Changes to a nanobody against a helix-turn-helix regulator

The target was a helix-turn-helix transcriptional regulator from Phascolarctobacterium.

Target sequence: MLLTINQTALALLMASKALTQGELLEQANISQAVIKRIQSGKPIKPVTVGKIASALNCTPAEIVA

Starting nanobody, numbered sequentially along the chain: QVQLVESGGGLVQAGGSLRLSCAASGSIGEIYDFGWYRQAPGKQRELVATIESDGDTDYADSVKGRFTISRDNAKNTVYLQMNSLKPEDTAVYYCRHVQFYSRSSGSYWGQGTQVTVSS

Computed backbone of the complex, before any changes:
Amino acid sequence: MLLTINQTALALLMASKALTQGELLEQANISQAVIKRIQSGKPIKPVTVGKIASALNCTPAEIVA
Amino acid sequence: QVQLVESGGGLVQAGGSLRLSCAASGSIGEIYDFGWYRQAPGKQRELVATIESDGDTDYADSVKGRFTISRDNAKNTVYLQMNSLKPEDTAVYYCRHVQFYSRSSGSYWGQGTQVTVSS
Repeated sequence: MLLTINQTALALLMASKALTQGELLEQANISQAVIKRIQSGKPIKPVTVGKIASALNCTPAEIVA
Repeated sequence: QVQLVESGGGLVQAGGSLRLSCAASGSIGEIYDFGWYRQAPGKQRELVATIESDGDTDYADSVKGRFTISRDNAKNTVYLQMNSLKPEDTAVYYCRHVQFYSRSSGSYWGQGTQVTVSS
């Protein structure tokens, strides 16, 4: 099962923490390919959502569309 | 905190094989990734292979078909099987562990192990 990121929610959380895209990739251990999928509105694995949520100090529910 | 102990490096002839191991210990949770990186003299450190908590893998183009990353979650250990070694594979190999917590993540590195491939 794949999940779609709420890109607006993601962008707002990054802004609230002054987190750059590069810092997010590093902290969530995700590749540029994953970011491109998110930016294209394509769904990603639930574990990847979990890693992003961990890096943002939030829950998966806060960033899923 | 997480500590990493690397082993398995050494000197090998071109065409040979080596198996690297990296055991993680300490406060290890349920979701974590491993990776292997390498740095040759005069070059930037590069990603070699990654393995996610669900077993999904990825490889640098230069090692595809020759190297295999694997993990043993019961031992919190990651392996790198290196076959058909070339002198260009000579480098210090570093293990990386990325641990994911409820609202944070942590990145940990080993001290590195030397791999030398002679002709």

Every structure and every verdict on binding below came from computation rather than measurement.

Trial 1. S104Y was a probable impairment to predicted binding. In the starting design, which served as the first template, S104 of the binder's CDR3 loop shared a backbone-to-backbone hydrogen bond with target S54. The variant could not be placed reliably on the target, perhaps because a bulky ring did not fit where the two backbones met.

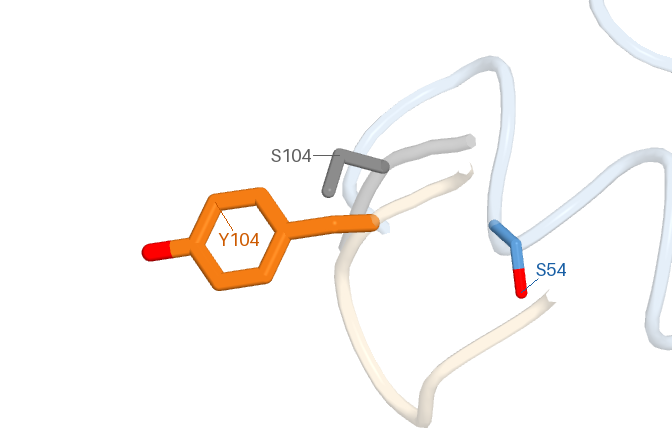
S104Y is shown beside target S54, with the old side chain gray, the new one orange and the target blue. Only one of the repeated predictions is pictured each time, with dashes for its possible hydrogen bonds; the text counts only contacts that most of the models share.

Trial 2. With S102N+R103G, predicted affinity worsened. Binder S102 had only grazed target S54 and C58, while R103 had rested against target N57 and C58. No dependable pose emerged. Glycine may have cost both packing and loop rigidity, although the two changes were not separated.

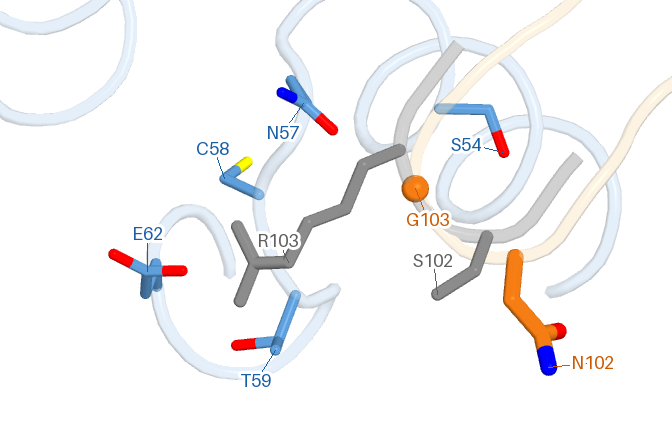
S102N+R103G is shown with target S54, N57, C58, T59 and E62.

Trial 3. The computed effect of E52D+F100Y+S105Y on binding was unfavorable. In the template, E52 of CDR2 formed salt bridges with target K45 and K51, F100 lay against target A28, K51 and S54, and S105 hydrogen-bonded to the backbone of target Q27. The variant's placement was uncertain, and no single change could be blamed.

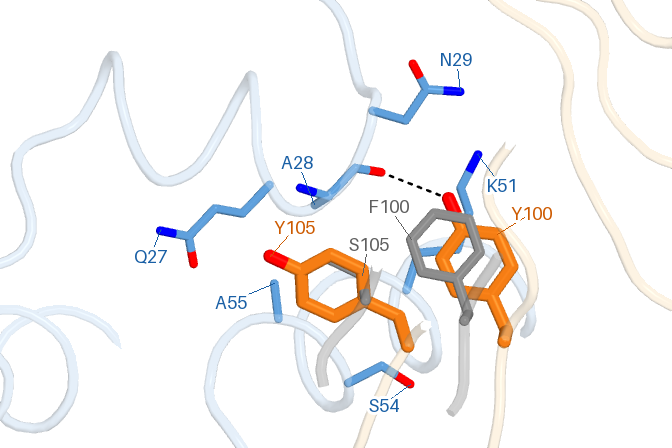
F100Y+S105Y is shown with target Q27, A28, K51, S54 and A55.

Trial 4. In silico, F100Y+S105L raised affinity greatly, and the variant became the template. Y100 still packed against target K51 and now hydrogen-bonded to the backbone of target A28, presumably through its added hydroxyl. L105 exchanged serine's hydrogen bond for packing on target S54 and A55, small helical residues that a nonpolar side chain could plausibly cover. Elsewhere, binder Y37 and R96 gained hydrogen bonds to the target backbone at E26 and Q27, respectively, and binder D58 met target S31. Binder D33 lost its bond to target N29, and binder D54 its bridge to target K45. The credit belonged to the pair.

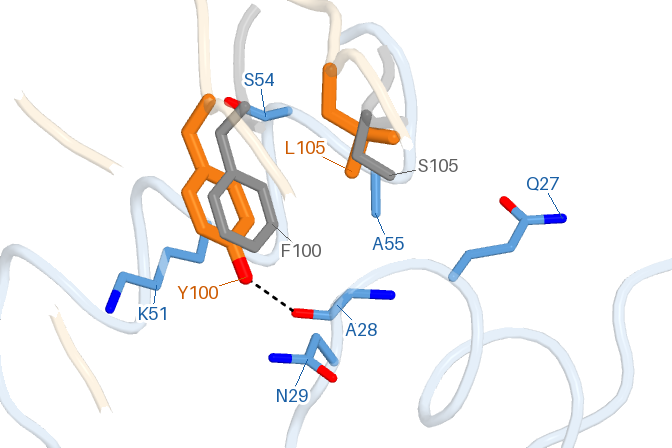
F100Y+S105L is shown with target Q27, A28, K51, S54 and A55.

Trial 5. E30D+E52D+S104Y was predicted to be a severe impairment. Binder E30 had made no lasting contact, whereas E52 had paired with target K45 and K51, and the S104 backbone had bonded to target S54. As in trial 1, a design carrying Y104 had no reliable pose, though the shortened acids could also have contributed.

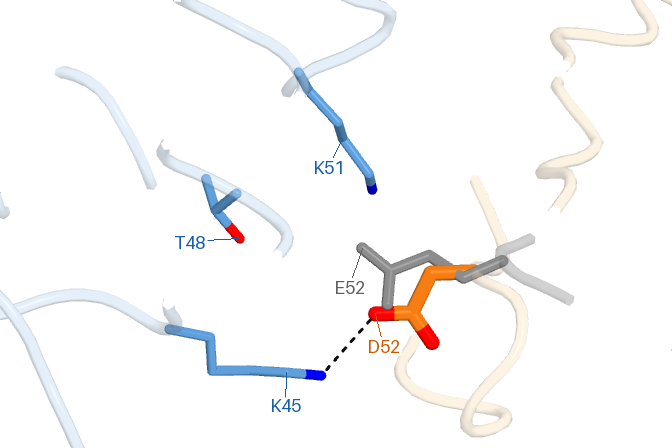
E52D is shown with target K45, T48 and K51.

Trial 6. After D33S, modelled affinity fell. This CDR1 residue traded a salt bridge with target K51 for a hydrogen bond to target N29. Binder D54 replaced E52 as a partner of target K45, binder R103 gained a bridge to target E62, and binder W109 left target E26. The new interactions apparently did not make up for those lost.

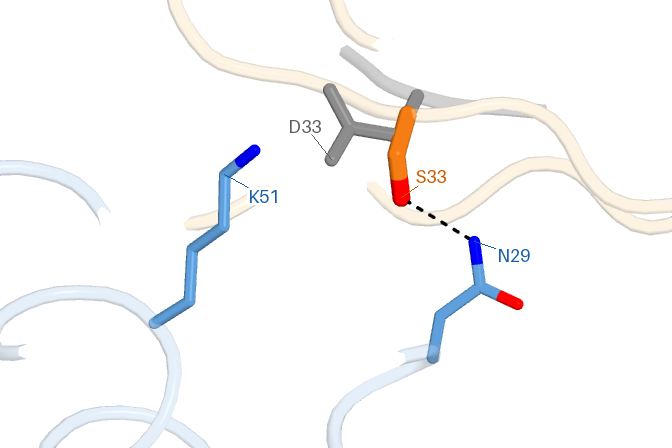
D33S is shown with target N29 and K51.

Trial 7. The predicted effect of I31F+D33S+S102Y was strongly favorable, and all three changes entered the template. Neither I31 nor S102 of the binder had touched the target consistently. Now F31 lay across target V47, G50 and K51, where the glycine probably left room on the helix for a ring, and Y102 rested on target T59. S33 again swapped target K51 for N29, while binder E52 lost target K45 and binder D58 lost target S31. Since D33S alone had hurt, one or both new rings likely supplied the gain.

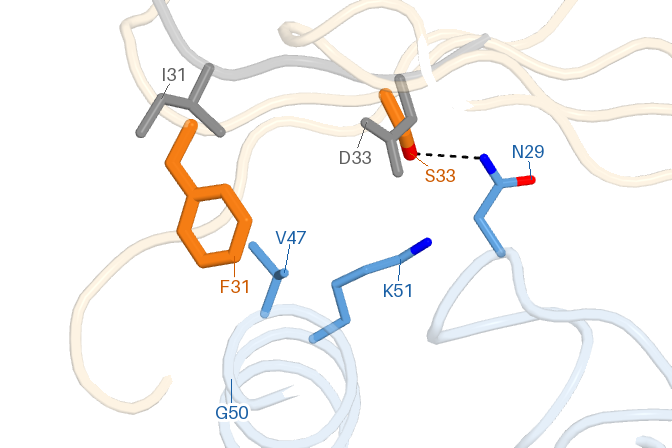
I31F+D33S is shown with target N29, V47, G50 and K51.

Trial 8. D56Y+Y100L was expected to lower affinity sharply. Binder D56 had formed a salt bridge with target K45, and Y100 had bonded to the backbone of target A28 while packing on K51 and S54. The changes removed a charge at one site and a hydroxyl-bearing ring at the other, and either loss might explain the lack of a trustworthy pose.

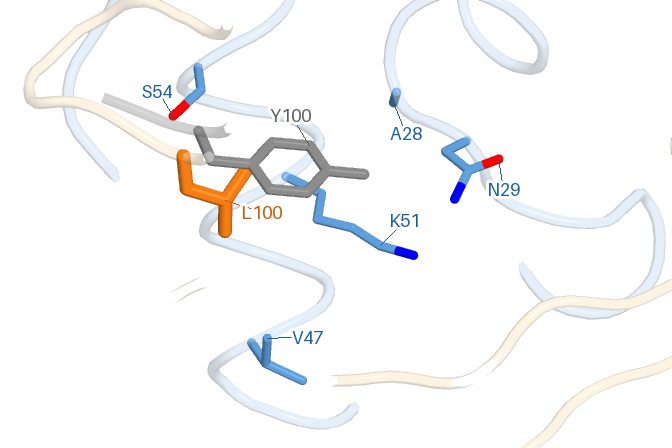
Y100L is shown with target A28, N29, V47, K51 and S54.

Trial 9. S33D+L105H came out as a large impairment to computed binding. Binder S33 had hydrogen-bonded to target N29, and L105 had covered target S54 and A55. The new contacts could not be established. Polar histidine may have suited that patch poorly, or the restored aspartate may no longer have fitted near binder F31.

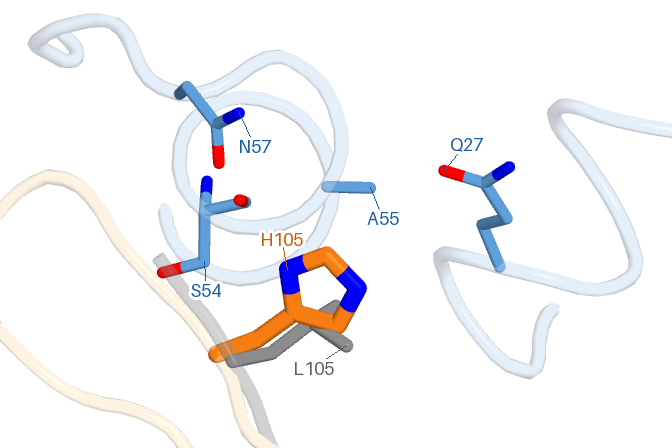
L105H is shown with target Q27, S54, A55 and N57.

Trial 10. With R96S+L105V, predicted affinity worsened markedly. The binder's long R96 had hydrogen-bonded to the backbone of target E26 and Q27 and packed on Q27. Serine probably could not span that distance, and valine offered less reach than leucine toward target S54 and A55. No convincing pose was available to confirm either explanation.

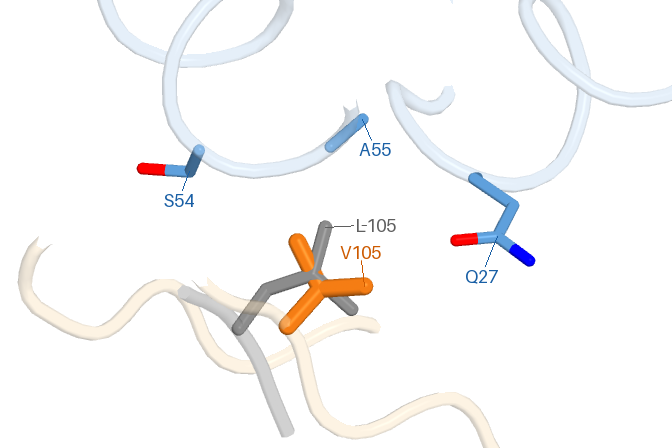
L105V is shown with target Q27, S54 and A55.

Trial 11. The computed effect of E52D was favorable, and the change joined the template. The shorter acid kept the salt bridge to target K51, while binder D58 regained its packing on target S31 and binder W109 lost target E26. Aspartate may have let CDR2 settle more comfortably now that this position served only one lysine. The same change had appeared in two losing combinations, which showed how little a group's result can say about one member.

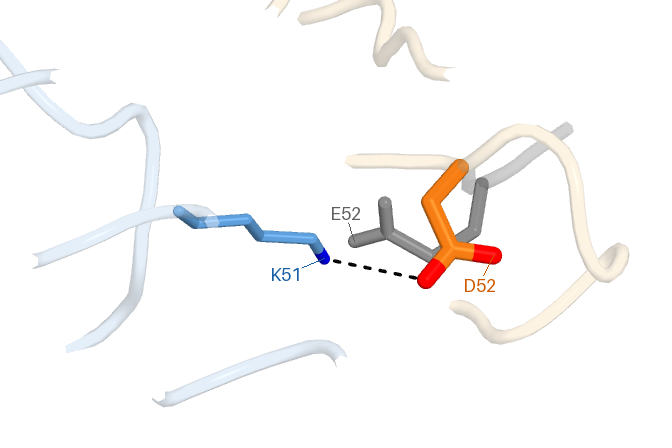
E52D is shown with target K51.

Trial 12. In silico, Y100F+Y102I+L105F lowered affinity greatly. F100 still packed against the target but lacked the hydroxyl to bond with the backbone of target A28. I102 lost hold of target T59, and F105 lay on target Q27 and A55 instead of S54 and A55. Binder S33 and R96 gained some packing, but binder S104 lost its backbone bond to target S54 and binder D58 left target S31. Added packing seemingly could not replace these specific contacts.

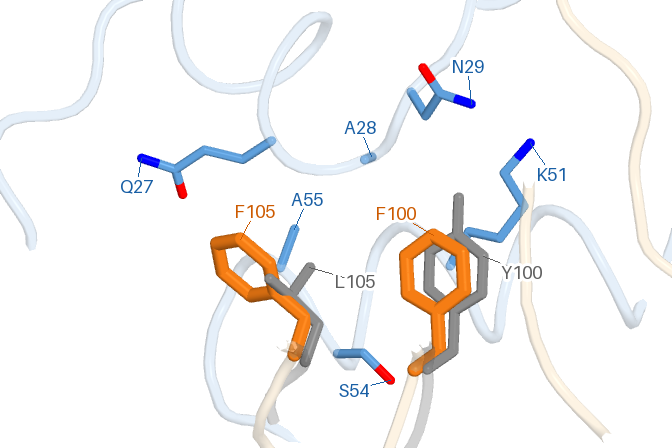
Y100F+L105F is shown with target Q27, A28, K51, S54 and A55.

Trial 13. T50Q+Y101L+Y102H was predicted to impair binding severely. Binder T50 had packed against target N29, the Y101 backbone had bonded to target S54, and Y102 had rested on target T59. The variant had no credible pose. Crowding by the longer glutamine and the loss of two tyrosines from CDR3 were both possible causes.

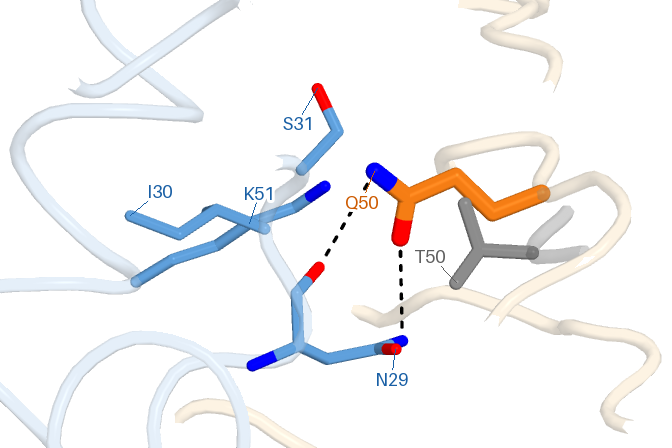
T50Q is shown with target N29, I30, S31 and K51.

Trial 14. With Y100L alone, modelled affinity dropped steeply, and the binder could not be positioned with confidence. This isolated one of the changes from trial 8. Leucine could neither hydrogen-bond through its side chain to target A28 nor offer a flat ring to target K51 and S54, which suggested that hydrophobic bulk was not enough here.

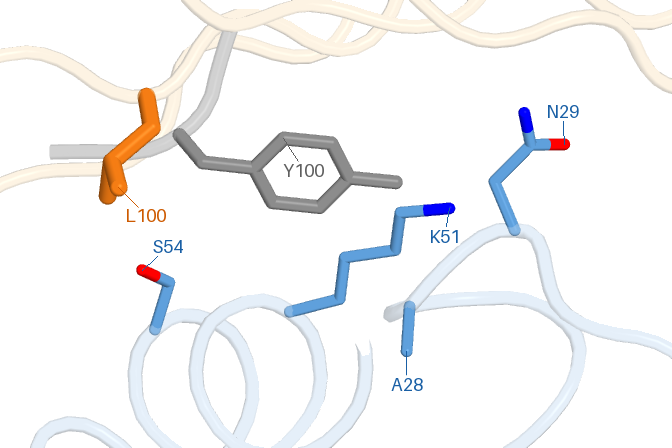
Y100L is shown laid onto the template's pose, with target A28, N29, K51 and S54.

Trial 15. The predicted effect of Y102W was unfavorable. Tryptophan packed against target T59 just as tyrosine had, so the larger ring found no new partner. The contacts did not explain the decline.

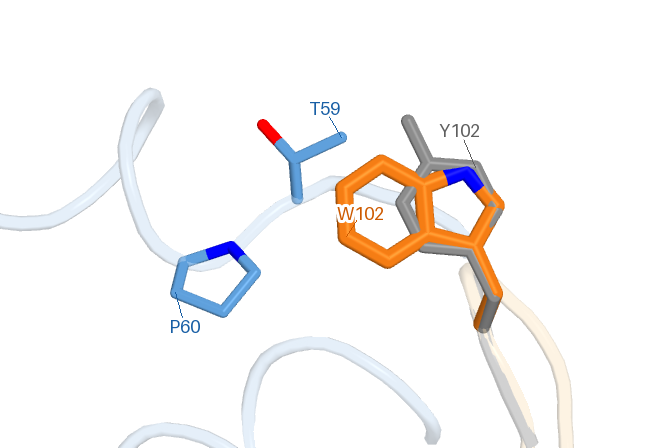
Y102W is shown with target T59 and P60.

Trial 16. D52N+L105G was expected to reduce affinity greatly. Asparagine removed the charge that binder D52 had presented to target K51, and glycine removed the side chain covering target S54 and A55. No reliable complex was obtained, and either loss could have been responsible.

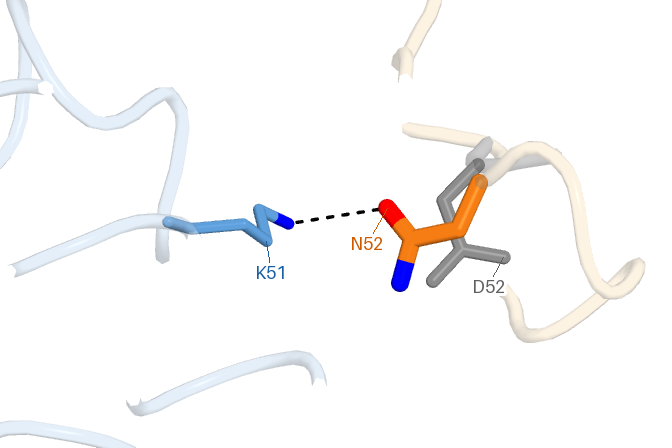
D52N is shown with target K51.

Trial 17. G35Y was a major impairment to computed binding. Binder G35 had only brushed target N29. Tyrosine hydrogen-bonded to the backbone of target E26 and Q27 and packed on E26, but the nanobody shifted. Binder F31 lost its packing on target G50, binder Y37 its bond to target N29, and binder D56 its bridge to target K45. The ring appeared to win local contacts by displacing the wider interface.

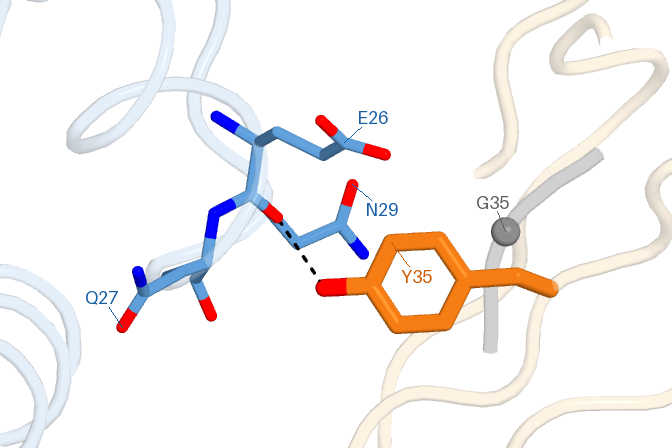
G35Y is shown with target E26, Q27 and N29.

Trial 18. After D52P+Y101F+L105F, predicted affinity was far worse, with no dependable pose. Proline removed the acid facing target K51 and may have distorted CDR2. Binder Y101 had bonded to target S54 through its backbone, which phenylalanine could in principle preserve, while F105 put a larger group where leucine had met target S54 and A55. Their separate effects remained unknown.

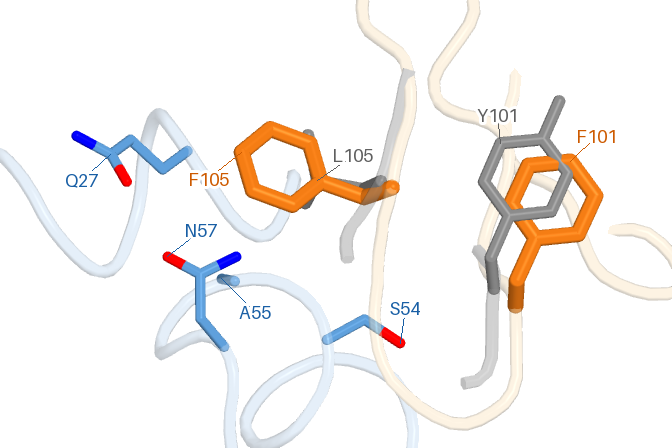
Y101F+L105F is shown laid onto the template's pose, with target Q27, S54, A55 and N57.

The best design was the template from trial 11. It carried I31F+D33S+E52D+F100Y+S102Y+S105L and was predicted to bind far better than the starting nanobody, with a confidently modelled interface.

Final sequence: QVQLVESGGGLVQAGGSLRLSCAASGSIGEFYSFGWYRQAPGKQRELVATIDSDGDTDYADSVKGRFTISRDNAKNTVYLQMNSLKPEDTAVYYCRHVQYYYRSLGSYWGQGTQVTVSS

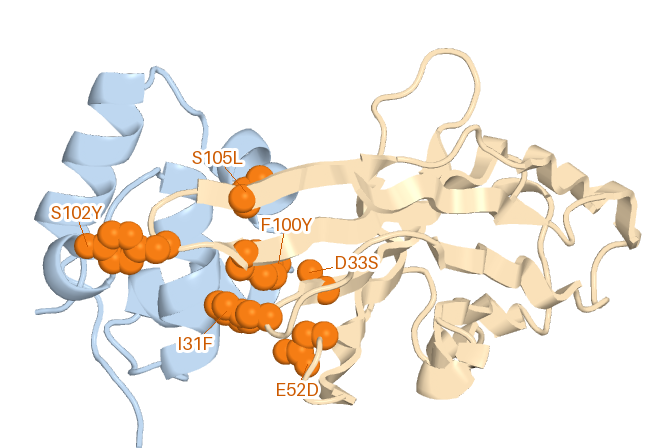
The whole final complex is shown with the target pale blue, the binder pale orange and the side chains that differ from the start as orange spheres.

The predictions favored a binder that covered the target from V47 to T59 with rings and nonpolar side chains: phenylalanine at binder position 31, tyrosine at 100 and 102, and leucine at 105. The evidence was firmest for Y100, which combined packing with a hydrogen bond to the target backbone. Positions 31 and 105 were only ever changed alongside others.

Around this packing, the favored design set acids against the target's lysines, with the short D52 on target K51 and D56 on target K45. Binder Y37 and R96 held the target backbone at E26 and Q27, binder S33, F34 and Y37 hydrogen-bonded to target N29, and the CDR3 backbone bonded to target S54 and N57.

The predictions disfavored tyrosine at the small binder positions 35 and 104, leucine at 100, tryptophan at 102, and serine at 33 when introduced by itself. Combinations that removed the charge at binder position 52, 56, 96 or 103, or replaced L105, also fared worse.